# A nanobody against ribosome-binding factor A, mutation by mutation

An aspartate on a β-strand, close to a helix bearing glutamates, marked the site studied here on bacterial ribosome-binding factor A. The binder was a 125-residue nanobody, with residues numbered sequentially along each chain rather than by an antibody scheme. Every structure and outcome below came from computation, with nothing measured in an assay.

Target sequence: MSIKHERLEGTILKEVSEILSTVIKNPKYGFVTVTDVQVTRDISFANIYVSFLNTKDVKSQDRLEELKRVKGVVRGELAKRLKIRKVPELIFKIDDSIDKGNRIEEILEDLKKTKE

Starting nanobody: EVQLVESGGGLVEAGGSLRLSCVASGLTSSLRYMAWFRQVPGQEREFVSHIIWIIGSTYYADSVKGRFTISRDNAKNAMYLQMNELKPDDTAVYYCAAVRRRKGPLNSPEAYDFWGQGTQVTVSS

A model of the two together, with the target as the first chain:
């Protein structure tokens, strides 16, 4: 992958992270973190890997399905922010590699909530 | 082509505080992930904390959560680890690590391409 391609992935990661923070305000889904972006070589698709914090009450798959429903709004906002001719289609995926390492933060937050 | 330099280690009594710094130089503009690891001689490197650089999201190992805080300064290309309420078990060489593209779990040393030389932290009882 070229340096320009990697910079595009980083830009999309930053912009999608900002867009999601403004679009998703439903407490049911908690906080969504974009952990990685991988764009296909022809820029047709962007895999947007996400991690969900505060998942105790809602299954991650259900939260992912709700995120997919706003995909069009997110892509539309991304297109406004990017100055490229081809804006990739967004594919949201759960980032299971972080779940193993960062599950501890979620458990500690749950413990704080249950003890209050 | 990316160079990481840690500083701020030293000797401190249990309950004390230290602040570690990691300054990145070279071709740093595409770094996405940075982390702190620590190592006791004879043991594998242990994950301490990581940060998703461009958005500032942070994650911590259980053993340090609530006591350690990772942060960044984009203008200085610097990452910090504020270590409070230090325990003798925190004694280790602390390493800064970085990578441009994710290639595995971010709490694994194999995920990172660039490493500093380490800074010693010693916590006396």
């Amino acid at each position: 992958m070229s340096i320009k391609h990697e910079r595009l992935e980083g830009t999309i990661l930053k912009e999608v992270s900002e867009i999601l923070s403004t679009v998703i305000k439903n407490p049911k889904y908690g906080f969504v973190t974009v952990t990685d972006v991988q764009v296909t070589r022809d820029i047709s698709f962007a895999n947007i890997y996400v991690s969900f914090l505060n998942t105790k009450d809602v299954k991650s798959q259900d939260r992912l399905e709700e995120l997919k429903r706003v995909k069009g709004v997110v892509r539309g906002e991304l297109a406004k922010r990017l100055k490229i001719r081809k804006v990739p289609e967004l594919i949201f995926k759960i980032d299971d590699s972080i779940d193993k390492g960062n599950r501890i933060e979620e458990i500690l937050e749950d413990l704080k909530k249950t003890k209050e | 082509e990316v160079q990481l330099v840690e500083s701020g280690g030293g000797l401190v009594e249990a309950g004390g505080s230290l602040r570690l710094s990691c300054v990145a130089s070279g071709l740093t503009s595409s770094l996405r992930y940075m982390a702190w690891f620590r190592q006791v001689p004879g043991q594998e490197r242990e994950f301490v904390s990581h940060i998703i650089w461009i958005i500032g999201s942070t994650y911590y190992a259980d053993s340090v959560k609530g006591r350690f805080t990772i942060s960044r300064d984009n203008a200085k290309n610097a990452m910090y680890l504020q270590m409070n309420e230090l325990k003798p078990d925190d004694t280790a060489v602390y390493y800064c690590a970085a990578v441009r593209r994710r290639k595995g779990p971010l709490n694994s040393p194999e995920a990172y391409d660039f490493w500093g030389q380490g800074t010693q932290v010693t916590v006396s009882s």

In the starting model, the nanobody's R32 and Y33 in CDR1 met that aspartate, target D36. In CDR2, binder I54 and I55 rested against target L13 on the helix, while R101 and R102 in CDR3 reached target E9 and D95, respectively. Each trial was compared with the template, meaning the best design up to that point.

## Trial 1: Y33T/P109E

With Y33T in CDR1 and P109E in CDR3, the nanobody was less likely to bind, by the model. Binder Y33 had hydrogen-bonded to target D36 and the backbone of T35, while P109 had made no lasting contact. The variant could not be placed reliably. Threonine has a much shorter reach than tyrosine, and replacing proline could have loosened CDR3, but the paired change left the cause open.

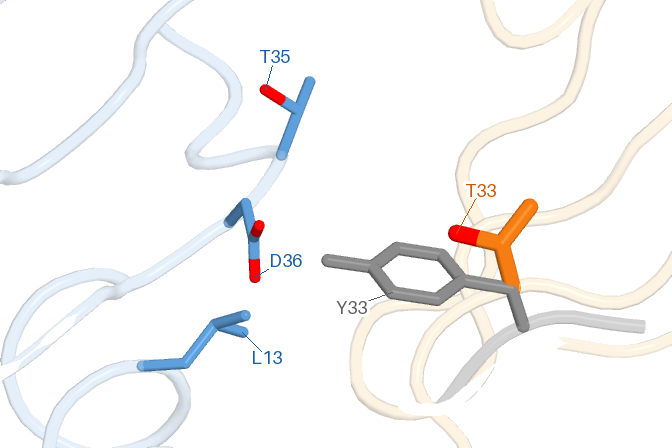
Y33T near target L13, T35 and D36, with the old side chain in gray, the new one in orange and target residues in blue. Dashes in these pictures mark polar contacts in a single prediction; the text counts only contacts that most of the models share.

## Trial 2: R32K

R32K, in CDR1, weakened the modelled interaction. The binder's arginine had formed salt bridges with target E9 and D36 and a hydrogen bond to the backbone of V37, linking helix and strand. Lysine keeps the positive charge in a smaller group, yet no dependable pose emerged on this template. The contacts did not explain why.

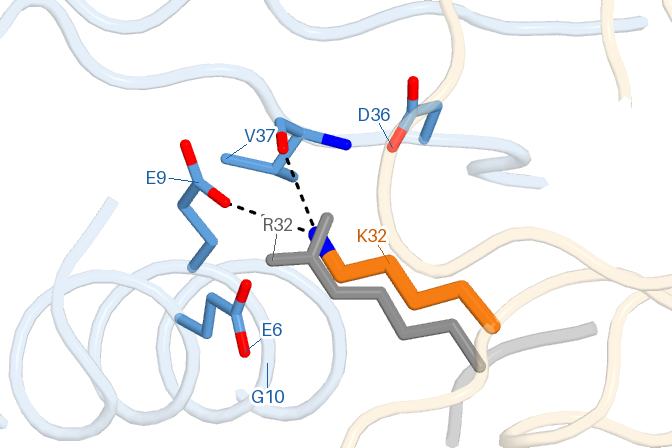
R32K beside target E6, E9, G10, D36 and V37.

## Trial 3: R101E/N107T

The CDR3 pair R101E/N107T made binding less likely in the model. Binder R101 had lain against target E6 and formed a salt bridge with E9, whereas N107 had only grazed target G101. The variant's position was uncertain. A glutamate facing glutamates would be expected to repel them, although N107T may also have contributed.

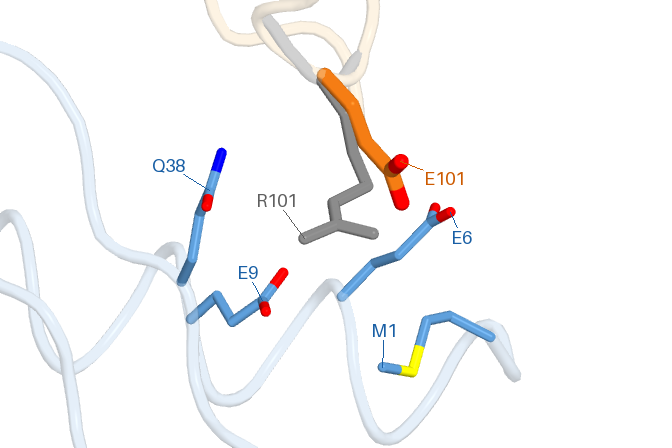
R101E laid onto the template's pose, near target M1, E6, E9 and Q38.

## Trial 4: T58S/R102N

After T58S in CDR2 and R102N in CDR3, the modelled interaction got weaker. Binder T58 had no consistent partner, but R102 had hydrogen-bonded to target T35 and S97, rested on D36 and made a salt bridge with D95. The model found no convincing arrangement for the variant. Asparagine is short and neutral, so losing the arginine's reach and charge was the likelier cause, though it was not isolated.

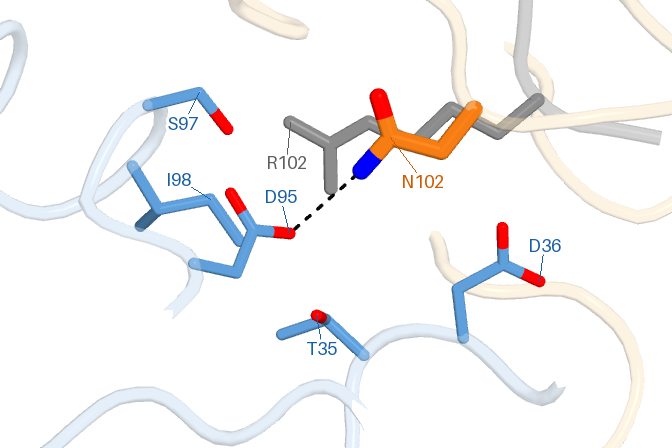
R102N among target T35, D36, D95, S97 and I98.

## Trial 5: I52P/R100L

Combining I52P in CDR2 with R100L in CDR3 left the design less likely to bind, by the model. Binder I52 had sat against target T35, and R100 had just brushed target E6. No trustworthy complex was predicted. Proline might have distorted the start of CDR2, and leucine offers an acidic neighbor no polar partner, so either could have been responsible.

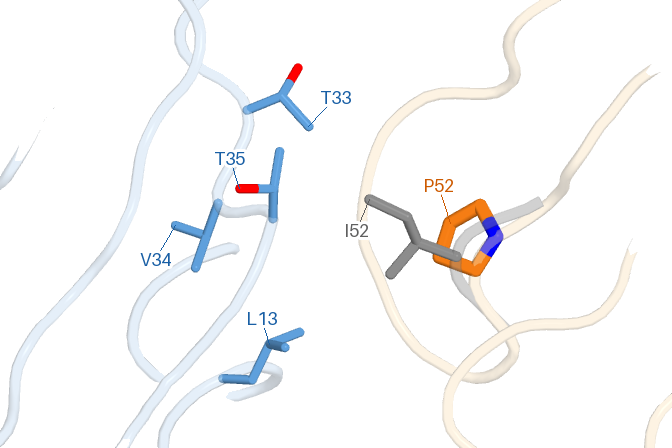
I52P overlaid on the template's pose, with target L13, T33, V34 and T35.

## Trial 6: Y59R/R102D

Y59R in CDR2, together with R102D in CDR3, gave a weaker modelled interaction. Binder Y59 had covered target I98, a hydrophobic loop residue, and R102 had paired with target D95. The model could not settle on a pose. The variant traded an aromatic ring for a charged group and brought an acid toward other acids, both plausible costs.

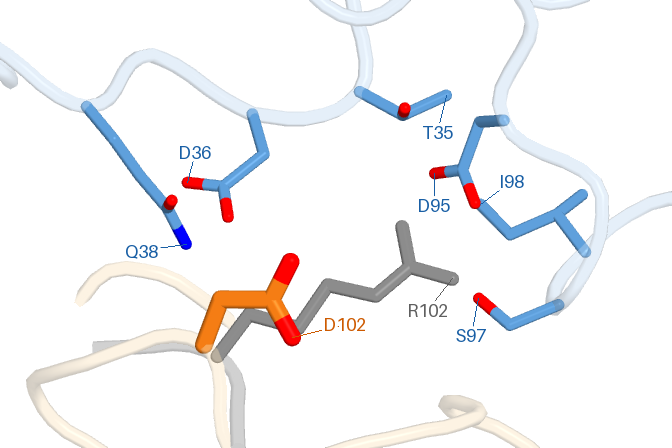
R102D laid onto the template's pose, near target T35, D36, Q38, D95, S97 and I98.

## Trial 7: R102D

On its own, R102D lowered the predicted likelihood of binding. With no reliable pose, the binder's former links to target T35, D36, D95 and S97 could not be followed. This mutation was therefore enough to do harm without Y59R. Together with the asparagine variant, it suggested that the space between target D36 and D95 suited a long, positive side chain.

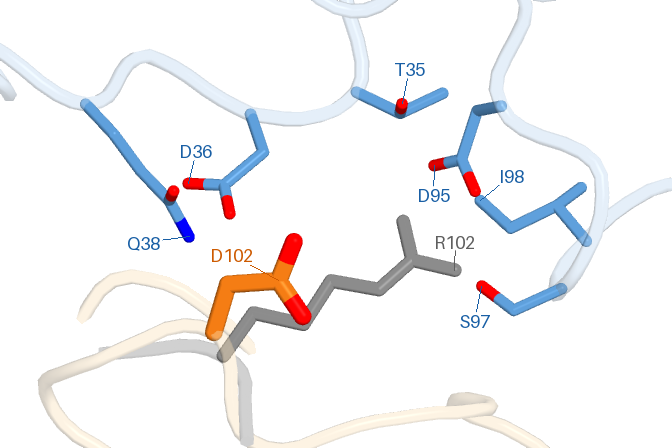
R102D alone, superimposed on the template's pose among target T35, D36, Q38, D95, S97 and I98.

## Trial 8: Y59E/R101Y

The modelled interaction weakened with Y59E in CDR2 and R101Y in CDR3. In the template, binder Y59 had contacted target I98, and R101 had paired with target E9. The variant's placement remained unresolved. Glutamate is a poor partner for isoleucine, and tyrosine cannot form a salt bridge, but their separate costs were unknown.

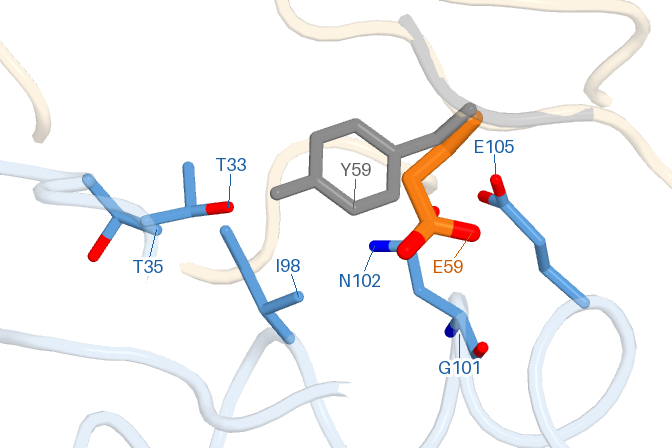
Y59E laid onto the template's pose, near target T33, T35, I98, G101, N102 and E105.

## Trial 9: I52Y/R101Y

A nanobody carrying I52Y/R101Y was less likely to bind, according to the model. The original residues had met target T35 and the E6/E9 pair, respectively, and their replacements yielded no credible pose. A large ring at binder position 52 might have crowded the strand, while position 101 again lost its charge. Neither effect was tested alone.

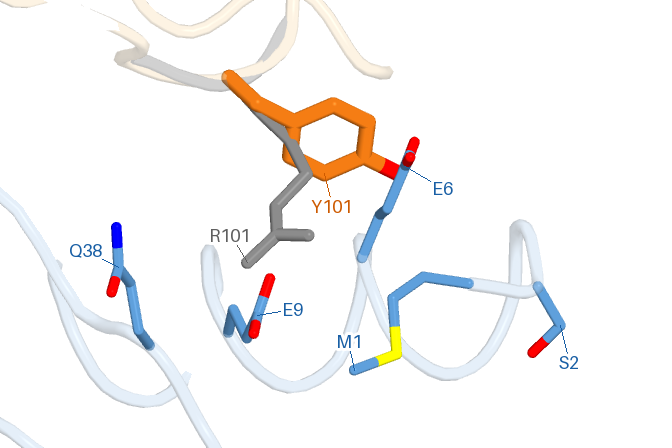
R101Y placed on the template's pose, with target M1, S2, E6, E9 and Q38.

## Trial 10: Y33G

Y33G left the modelled interaction about as strong as before. Removing the binder's tyrosine side chain cost its hydrogen bonds to target D36 and the T35 backbone, and glycine made no persistent contact. Elsewhere, binder R102 gained a backbone hydrogen bond with target Q38, perhaps compensating. The tyrosine thus appeared dispensable, and its lost bonds alone were unlikely to explain trial 1. The starting design remained the template.

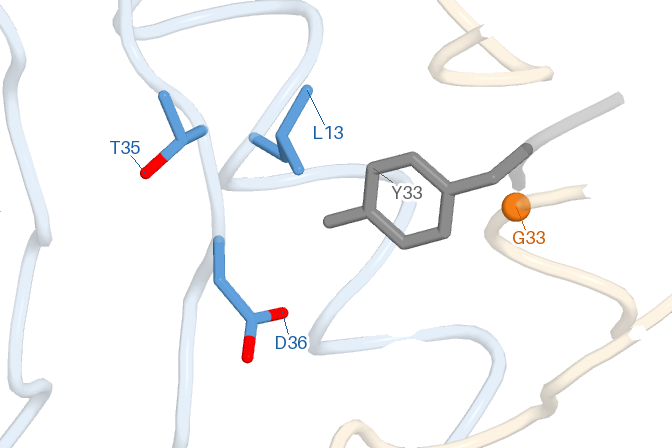
Y33G beside target L13, T35 and D36.

## Trial 11: Y33H/R100N

With Y33H in CDR1 and R100N in CDR3, the design became more likely to bind, by the model. Binder H33 kept the hydrogen bond to the target's T35 backbone but not the one to D36, and N100 skimmed target E6 much as the arginine had. The gains lay elsewhere: binder S30 now rested against and hydrogen-bonded to target E6, and R101 contacted target Q38.

The smaller side chains may have let the loops settle differently, though neither mutation could be credited alone. Both were carried into the new template.

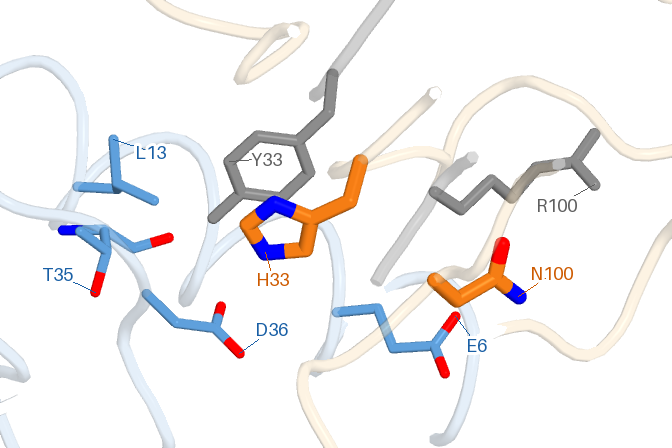
Y33H/R100N with target E6, L13, T35 and D36.

## Trial 12: R32K

Made on the Y33H/R100N template, R32K strengthened the modelled interaction by a large margin. Binder K32 kept the salt bridges with target E9 and D36 and the hydrogen bond to the V37 backbone. It gave up the arginine's close fit against E9 and its bond to the E6 backbone.

Around it, binder H33 gained a hydrogen bond to target D36, N100 gained one to E6, and I52 reached L13. Binder S30 lost its hold on target E6, and R102 lost a backbone hydrogen bond with D36.

The same mutation had weakened the prediction in trial 2, so its effect depended on the residues at binder position 33, 100 or both. Possibly lysine's compact tip helped only when those neighbors could use the freed space. K32 joined the template.

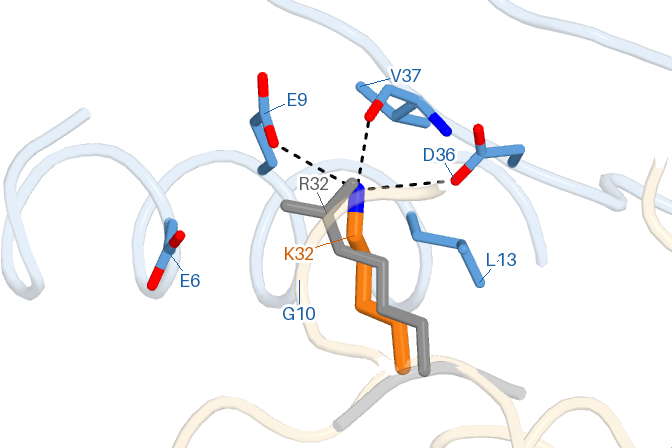
R32K among target E6, E9, G10, L13, D36 and V37.

## Trial 13: I55L/R101M

I55L in CDR2 with R101M in CDR3 made the nanobody far less likely to bind in the model. Binder I55 had leaned on target L13. R101 by now lay along target M1, E9 and Q38, with a salt bridge to E9 and a hydrogen bond to the V39 backbone. The variant had no dependable pose. Methionine keeps much of arginine's length but lacks its charge and hydrogen-bond donors, making it the stronger suspect, although leucine's different branching could also have mattered.

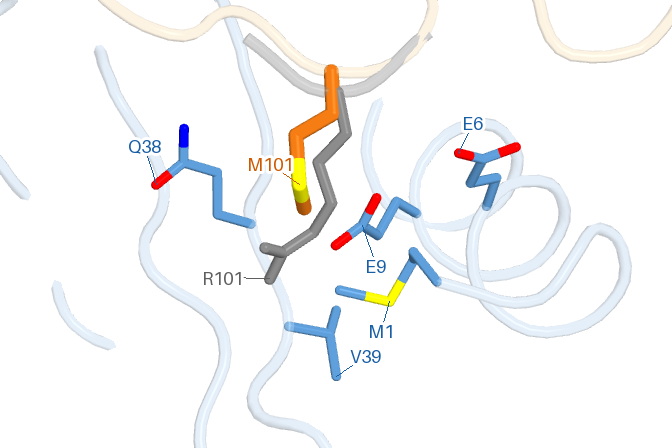
R101M near target M1, E6, E9, Q38 and V39.

## Trial 14: S30A/I52V

The modelled interaction grew stronger with S30A in CDR1 and I52V in CDR2. Binder S30 had only skirted target I3, E6 and R7, whereas A30 nestled against them. V52 preserved the isoleucine's contacts with target L13 and T35. Binder L27 also gained contact with target I3, and K32 with the side of E9.

Alanine's nonpolar methyl group and the slightly smaller valine may have allowed a closer fit along the helix, but their contributions were not separated. Both entered the template.

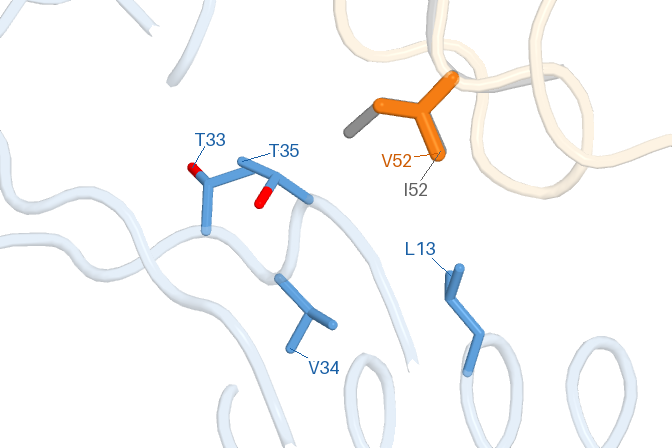
I52V against target L13, T33, V34 and T35.

## Trial 15: H33D

H33D sharply weakened the modelled interaction. The binder's histidine had rested against target D36 and hydrogen-bonded to it, while the aspartate variant could not be positioned with any certainty. Repulsion between the neighboring carboxylates was the likely reason. That fitted the earlier tolerance of glycine, which offered no contact but also no negative charge. The template kept H33.

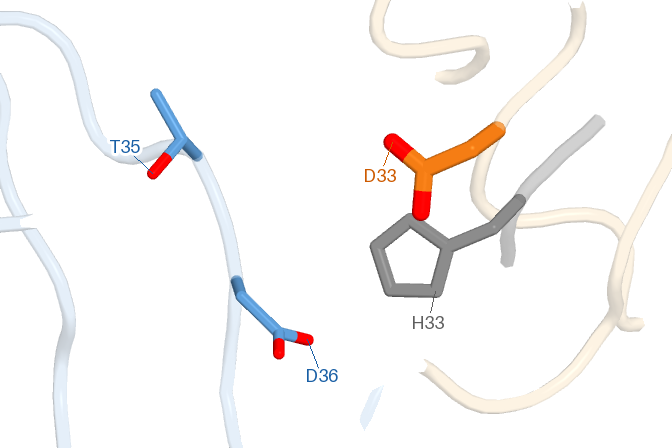
H33D beside target T35 and D36.

## The final design

The best design came from trial 14 and carried S30A/R32K/Y33H/I52V/R100N. It was far more likely to bind than the start, by the model, and its interface was predicted with confidence.

Final nanobody: EVQLVESGGGLVEAGGSLRLSCVASGLTSALKHMAWFRQVPGQEREFVSHIVWIIGSTYYADSVKGRFTISRDNAKNAMYLQMNELKPDDTAVYYCAAVNRRKGPLNSPEAYDFWGQGTQVTVSS

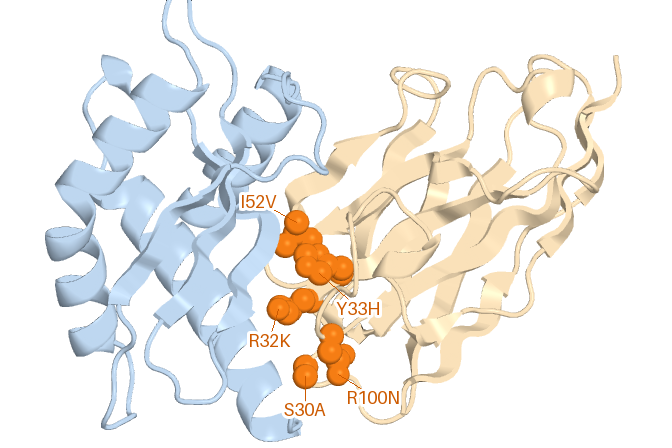
The whole final complex, with the target in pale blue, the binder in pale orange and side chains that differ from the start as orange spheres.

## What this target wants from a binder

The predictions favored positive side chains facing the target's acids: binder K32 between E9 and D36, R101 at E9, and R102 between D36 and D95. Lysine was preferred at position 32 only once H33 and N100 were present. Those polar neighbors hydrogen-bonded to target D36 and E6, respectively.

Around this charged center, the favored design used nonpolar contacts. Binder L27 and A30 met target I3, V52, I54 and I55 gathered around L13, and Y59 covered I98. Small residues suited positions 30 and 52, at least in combination, while L27 and I54 were never varied.

The clearest things to avoid, by the model, were aspartates at binder positions 33 and 102, each harmful alone. Every variant that replaced R101 or Y59, or put proline or tyrosine at position 52, also had weaker predicted binding, though always alongside another mutation.